# Editing a nanobody against a KRAB domain-containing protein

Target, a KRAB domain-containing protein from Amniota: MEVLSFEDVAVYFTEWEGSLLDPSQKALYRDVMLDNYENIASLEFLIPKPDLVAQLEQGKEPWVSVNWPRTNERVS

Starting nanobody (VHH): QVQLQESGGGLVQAGGSLRLSCAASGHTSSLNIMGWFRQAPGKEREFVGAINLDNGIISYADSVKDRFTISRDNAKNTVYLEMNNLKPEDTAVYYCAAYDLLDYIRSGRRRLAYWGQGTQVTVSS

This is the structural model for those sequences.
């Protein structure tokens, strides 16, 4: 069984996405990302803490550039 | 599943106006965010504006602020983009996108969202 990396489960919001989220949606995002890190860290003894996780733990809003990577599409 | 269909694109002279529509069908009750993106030839797809369907907050790209307006019609599951004072640099294919926010967050690197097929807007000088 292969070990997942944090980047497999990480989601980054752009500035415009972050500006739309209400506090409960931001909390959901934070909780899911921190849980994802904790699960990966429990499997990998020496994984360095990602910047995304560190910022979320500090209560920061780690929004990324408006020119973000292509979003994968769901088939309709 | 969700389908998105854009309409309202076309050819217009600079200074003119167009109204784009995006109709959502299928399992639309889980959608949290709907918005508009555009892609000009040879350029990256860029954000235009979006609305949070749960609280009504709207955000716009700086380049279209004060010229474009987003609104919605809850009875028809439709979001609109009213484009005024159009400029040649607004020429692009305009795409509607929608997010089930929980699915998007849980999808990780897949970053699942729904997209329409796009509608062409051409602004002549």
């Amino acid at each position: 069984m292969e070990v997942l990396s944090f980047e497999d489960v990480a989601v980054y919001f752009t500035e415009w996405e972050g500006s739309l989220l209400d506090p409960s949606q931001k909390a959901l995002y934070r909780d899911v990302m921190l849980d994802n890190y904790e699960n990966i860290a429990s499997l990998e003894f020496l994984i360095p803490k990602p910047d995304l996780v560190a910022q979320l733990e500090q209560g920061k809003e780690p929004w990324v550039s408006v020119n973000w990577p292509r979003t994968n599409e769901r088939v309709s | 599943q969700v389908q998105l269909q854009e309409s309202g694109g076309g050819l217009v002279q600079a200074g003119g106006s167009l109204r784009l529509s995006c109709a959502a069908s299928g399992h639309t009750s889980s959608l949290n965010i709907m918005g508009w993106f555009r892609q000009a030839p040879g350029k990256e797809r860029e954000f235009v504006g979006a609305i949070n369907l749960d609280n009504g907050i709207i955000s716009y790209a700086d380049s279209v602020k004060d010229r474009f307006t987003i609104s919605r019609d809850n009875a028809k599951n439709t979001v609109y983009l009213e484009m005024n004072n159009l400029k040649p640099e607004d020429t692009a294919v305009y795409y509607c996108a929608a997010y089930d926010l929980l699915d998007y967050i849980r999808s990780g690197r897949r970053r699942l969202a729904y997209w329409g097929q796009g509608t062409q807007v051409t602004v002549s000088s």

The structures here were computed rather than measured, so every effect on binding is a prediction. Numbering is sequential along each chain, not by an antibody scheme.

At the start, the nanobody's F37, F47 and A50 packed on target W16, while I33 and CDR2 gathered around target L20. CDR3 covered a hydrophobic patch formed by the target's V11, F13, L21, L28, Y29 and V32, and its R109 made a salt bridge with target D8. Each trial edited the nanobody and was compared with the parent, the best design up to that point.

## 1. A50H

A50H lowered predicted binding. The CDR2 alanine had sat against target W16, and with histidine there the complex could not be modelled reliably. A polar ring may be too bulky for that space.

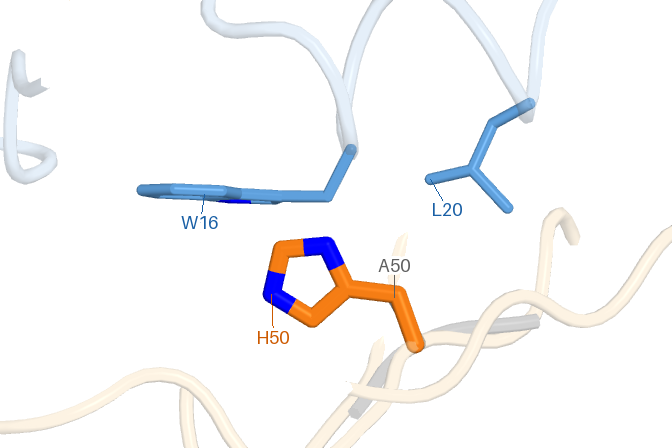
A50H beside target W16 and L20, with the old side chain gray, the new one orange and target residues blue. Dashes in these pictures mark polar contacts in a single prediction; a bond that most other predictions lack is treated as absent in the text.

## 2. G108R/A113W

From what the model said, G108R/A113W likely left binding unchanged. Both CDR3 positions had only grazed the target. R108 now packed on target V9 and hydrogen-bonded to N36, and W113 met target W16 and W68. However, the nanobody's R109 lost its salt bridge and backbone bond to target D8, which perhaps cancelled the gains.

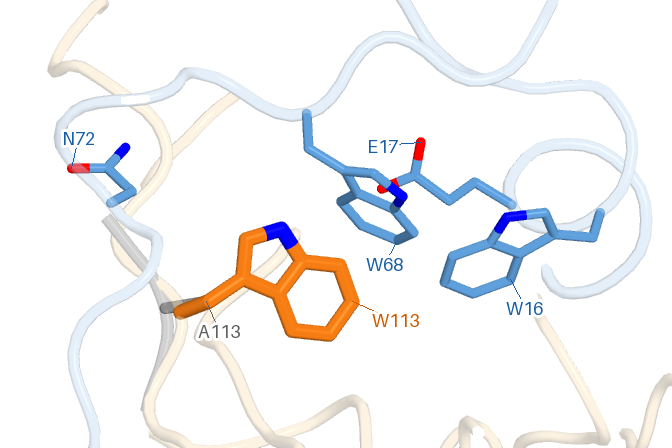
A113W near target W16, E17, W68 and N72, with the old binder laid onto the new pose.

## 3. A50V

A50V was a probable impairment. Alanine's contact with target W16 again gave way to an uncertain pose. Valine is nonpolar and only modestly larger, which points to size as the difficulty.

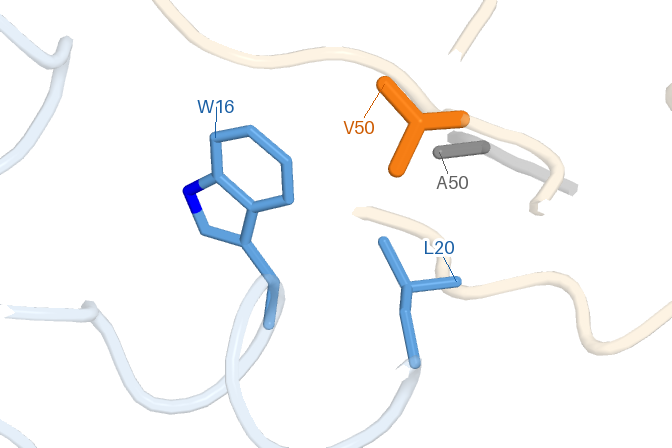
A50V with target W16 and L20.

## 4. Y99L/I105L

With Y99L/I105L, predicted binding went down. In CDR3, L99 lost the tyrosine's faint contact with target W16 and E17, while L105 kept the isoleucine's hydrophobic partners and added V11. The nanobody's A50 came off target W16, and its N52 and I57 stopped packing on L20. The CDR2 side may have loosened, though either edit could be responsible.

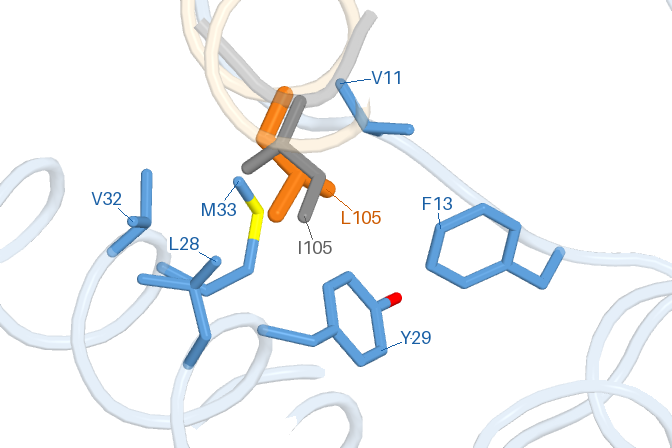
I105L among target V11, F13, L28, Y29, V32 and M33.

## 5. A50W/R109S/L112W

The model suggested that A50W/R109S/L112W greatly diminished binding, and it gave no dependable pose. Tryptophan at 50 probably crowded target W16, and serine could not preserve R109's salt bridge to target D8. L112 had lacked a stable contact. The individual costs could not be separated.

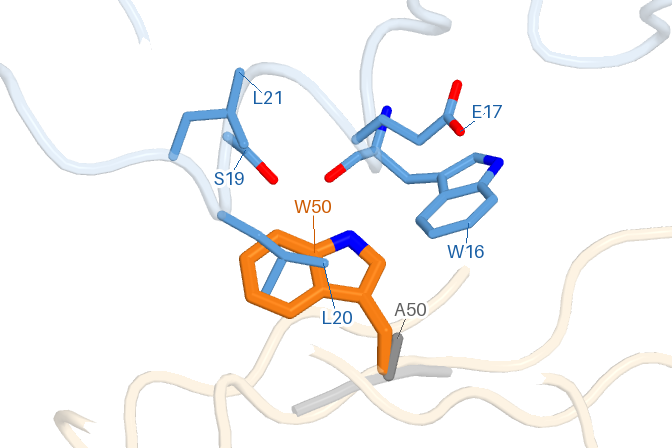
A50W near target W16, E17, S19, L20 and L21, with the variant laid onto the earlier design's pose.

## 6. G108Y/R110F

G108Y/R110F probably impaired binding. Both CDR3 positions had been largely unengaged, and the new rings found partners, Y108 on target V9 and F110 on N72. These contacts do not explain the decline, although losing glycine's flexibility might have strained the loop.

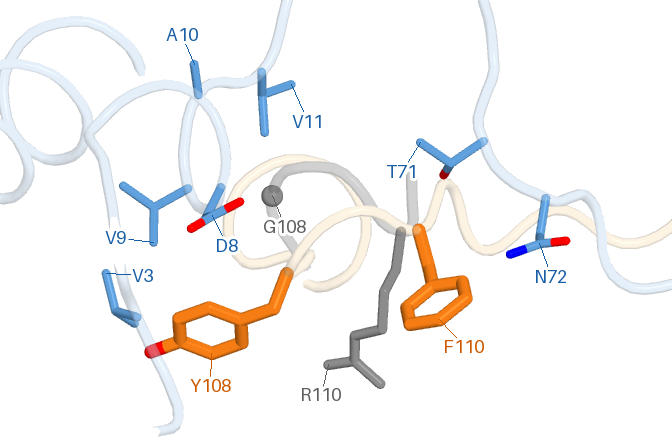
G108Y/R110F near target D8, V9, V11, T71 and N72.

## 7. I57R

Predicted binding went up with I57R, which became the parent. In CDR2, isoleucine had packed only on target L20, whereas arginine extended along L20, L21 and D22. A long, positively charged side chain plausibly suits a hydrophobic surface that ends in an aspartate.

Elsewhere, the nanobody's N55 gained a hydrogen bond to target D22, Y104 bonded to the backbone of target Y12, and F37 met target W68. Some CDR3 contacts with target D8, Q25 and L28 faded.

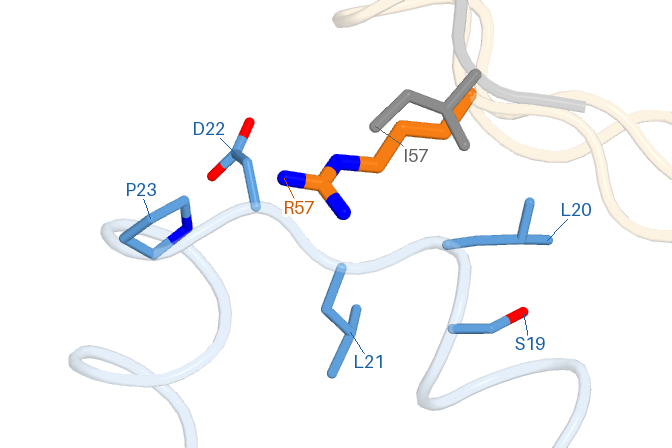
I57R alongside target S19, L20, L21, D22 and P23.

## 8. L101G/L102I/R109K

According to the model, L101G/L102I/R109K likely weakened binding. Glycine gave up L101's packing on target F13 and L21, and nearby Y104 also came off F13. I102 settled on target Q25, while K109 lost what little contact the arginine still had. Uncovering the hydrophobic patch seems the likeliest cost, despite new backbone bonds to the target's C-terminal tail.

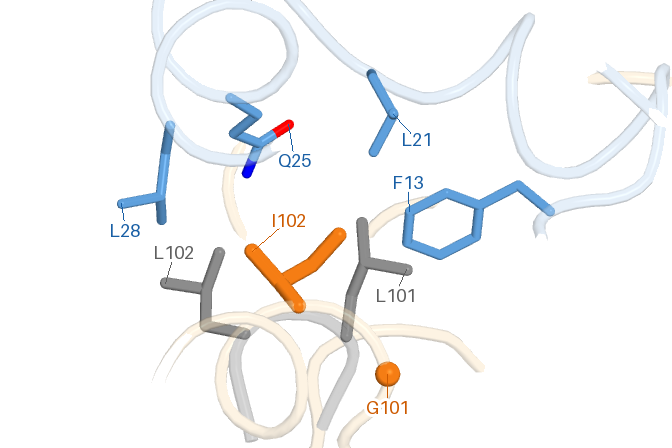
L101G/L102I with target F13, L21, Q25 and L28.

## 9. R106L

R106L was probably a wash and was not kept. The CDR3 arginine had brushed target L28, and leucine packed on V32 instead. The chemistry matched, but this edge of the patch apparently had little to offer.

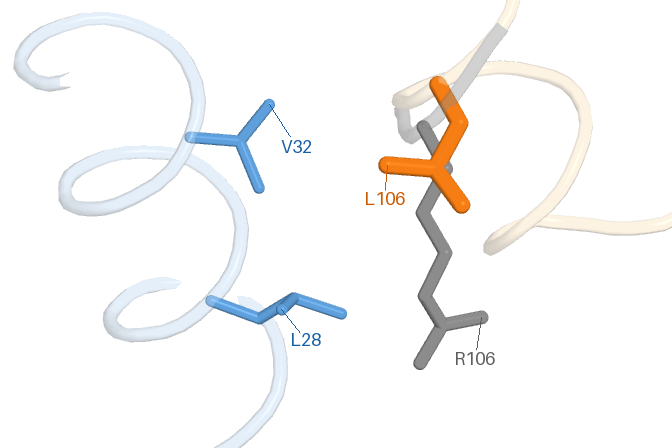
R106L beside target L28 and V32.

## 10. Y99L

Y99L alone brought predicted binding down. In this parent, Y99 hydrogen-bonded to target E17 and packed on W68. Leucine kept the packing but had no hydroxyl for the bond, and the nanobody's N55 also lost its bonds to target L20 and D22. As in trial 4, the tyrosine may have helped seat the wider interface.

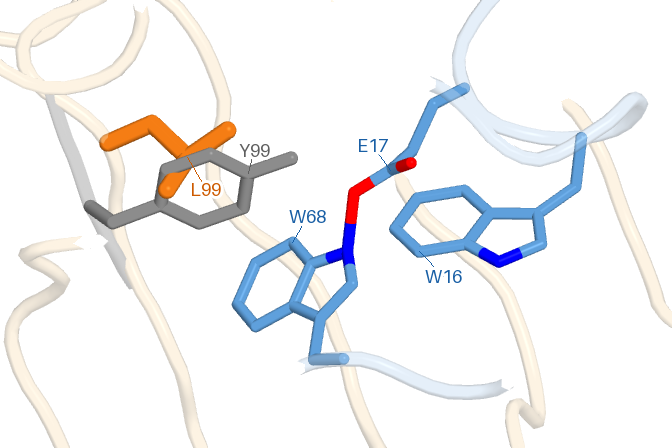
Y99L with target W16, E17 and W68.

## 11. L102V/G108S/R111K

The model indicated that L102V/G108S/R111K likely reduced binding. V102 and S108 turned glancing contacts into packing on target L28 and V9, respectively. But R111 had formed a salt bridge with target E17 and rested on W68, and lysine did neither. Keeping the charge may not replace arginine's reach and flat guanidinium group.

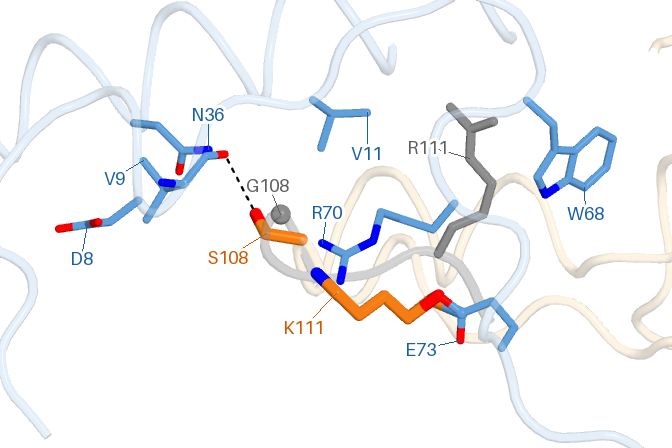
R111K and G108S near target V9, V11, W68, R70 and E73.

## 12. A50V/N52D/A113V

A50V/N52D/A113V was a probable setback. This time V50 was accommodated against target W16 and L20, and V113 reached W68. In CDR2, however, D52 lost the asparagine's hydrogen bonds to target Q25 and the L20 backbone. Aspartate cannot donate as an amide does, which may have contributed.

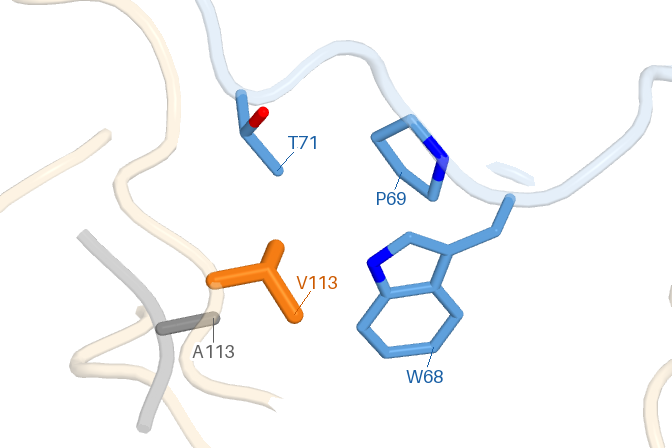
A113V near target W68, P69 and T71.

## 13. L101I/A113P

L101I/A113P raised predicted binding, and both edits were carried forward. I101 kept target F13 and L21 and added E17. P113 packed on target W68, where alanine had only skimmed E73, and the nanobody's G108 gained a backbone bond to target N72. Proline may have steadied the end of CDR3, but neither edit was tested alone.

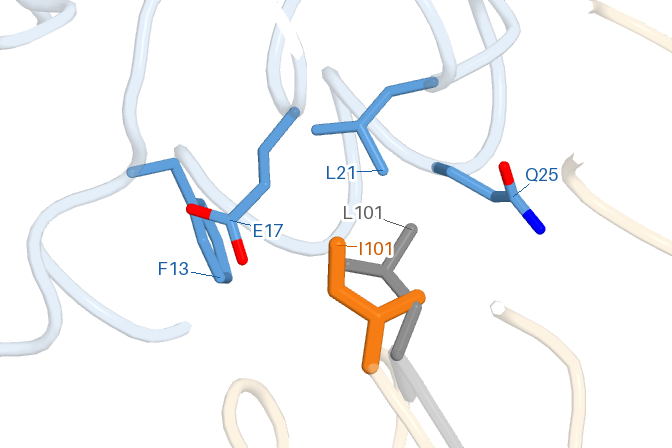
L101I with target F13, E17, L21 and Q25.

## 14. I33T/R57K/R109T

In the model, I33T/R57K/R109T weakened binding sharply. In CDR1, the smaller, polar T33 lost most of the isoleucine's packing on target L20. K57 still lay along target L20 and D22 and added L21, but the nanobody's N55 let go of D22. T109 removed a positive charge near target R74 without making a lasting contact. Damage around target L20 and D22 probably outweighed that relief.

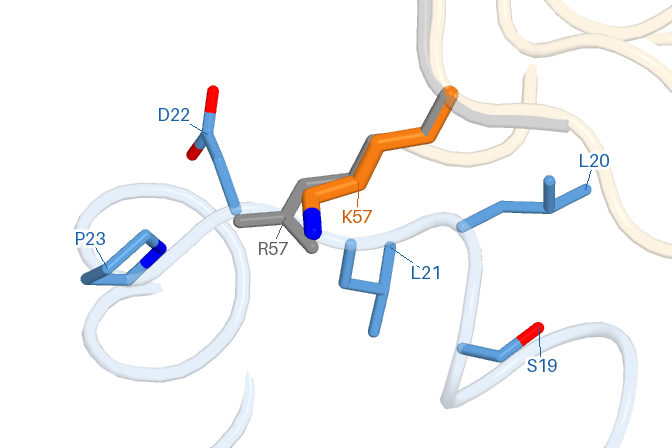
R57K alongside target S19, L20, L21, D22 and P23.

## 15. I33P/R57L/P113L

I33P/R57L/P113L was a likely impairment. P33 hardly reached target L20, and L57 kept L20 but lost D22. L113 retained target W68, added T71 and E73, and made backbone bonds to N72 and R74. Extra contact with the tail apparently could not repay the losses around L20.

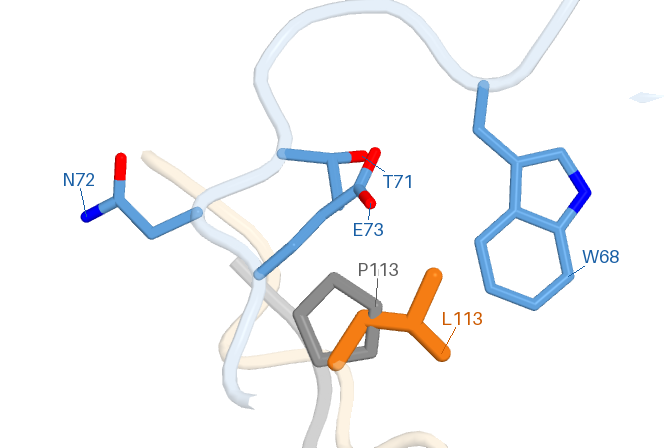
P113L with target W68, T71, N72 and E73.

## 16. D103S/R109I/L112E

Predicted binding rose with D103S/R109I/L112E, and this CDR3 variant became the parent. R109 had sat close to the like-charged target R74, whereas I109 packed on E73. Position 103 stayed off the target, and E112 touched target T71 as leucine had. Trading repulsion for packing is a plausible explanation, though no edit was isolated.

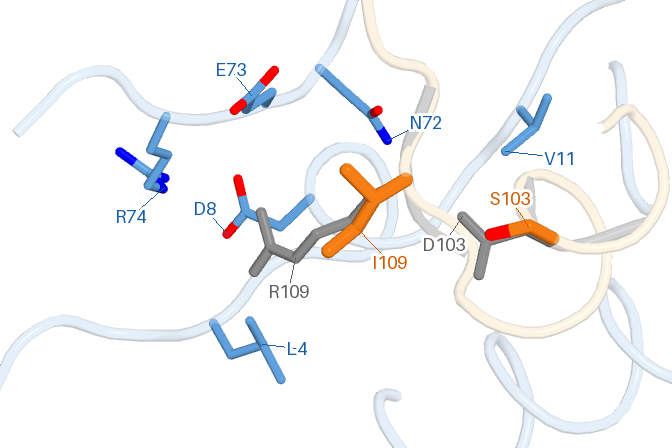
R109I and D103S near target D8, V11, N72, E73 and R74.

## 17. R111L

The model suggested that R111L diminished binding. R111 had by now shifted to a salt bridge with target E73. Leucine found no stable partner, and the nanobody's I109 came off E73 too. This acidic spot seems to favor arginine's charge and reach.

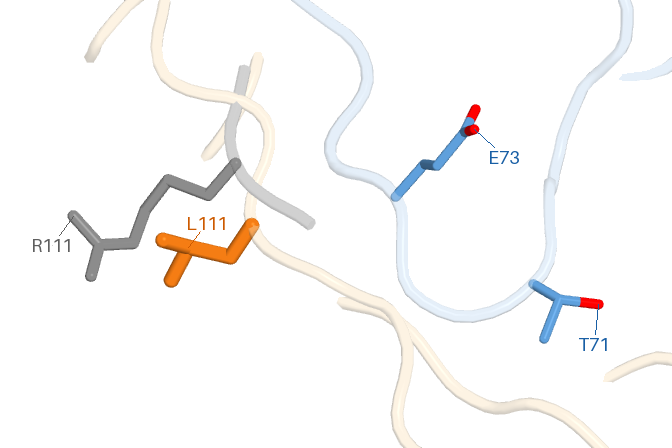
R111L near target T71 and E73.

## What the target wants from a binder

The best design came from trial 16. It carried I57R/L101I/D103S/R109I/L112E/A113P and was predicted to bind far better than the start, with a confidently modelled interface.

Final nanobody: QVQLQESGGGLVQAGGSLRLSCAASGHTSSLNIMGWFRQAPGKEREFVGAINLDNGRISYADSVKDRFTISRDNAKNTVYLEMNNLKPEDTAVYYCAAYDILSYIRSGIRREPYWGQGTQVTVSS

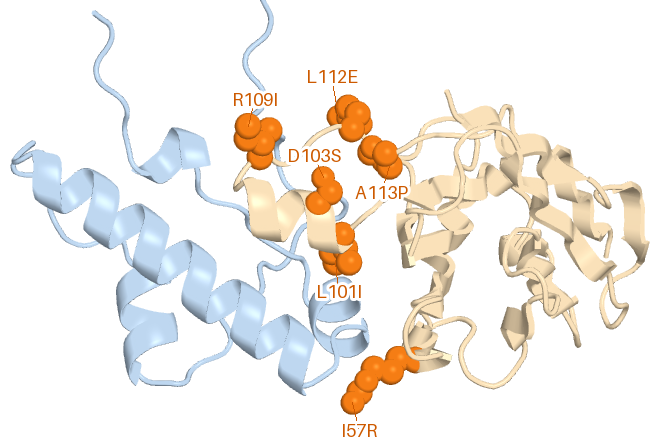
The final complex, with the target pale blue, the binder pale orange and side chains that differ from the start as orange spheres.

The predictions favor a snug fit around target W16, with the binder's aromatic F37 and F47 and a small alanine at 50. Around target L20, D22 and Q25, they favor hydrophobic I33, hydrogen-bonding N52 and N55, and arginine at 57, the only edit predicted to help on its own.

In CDR3, they favor hydrophobic I101, Y104 and I105 over target F13, and tyrosine at 99 to bridge target E17 and W68. Arginines suit the acidic residues, with binder R110 paired with target E17 and R111 with E73. The binder's I109 and P113 fit against the target's tail, though their support came only from combined edits.

The predictions argue against enlarging binder position 50 or putting leucine at 99 or 111. Less directly, they discourage shrinking 33 or 101 and placing a positive charge beside target R74. Added contacts along the tail did not rescue designs that had loosened their hold on target L20 or F13.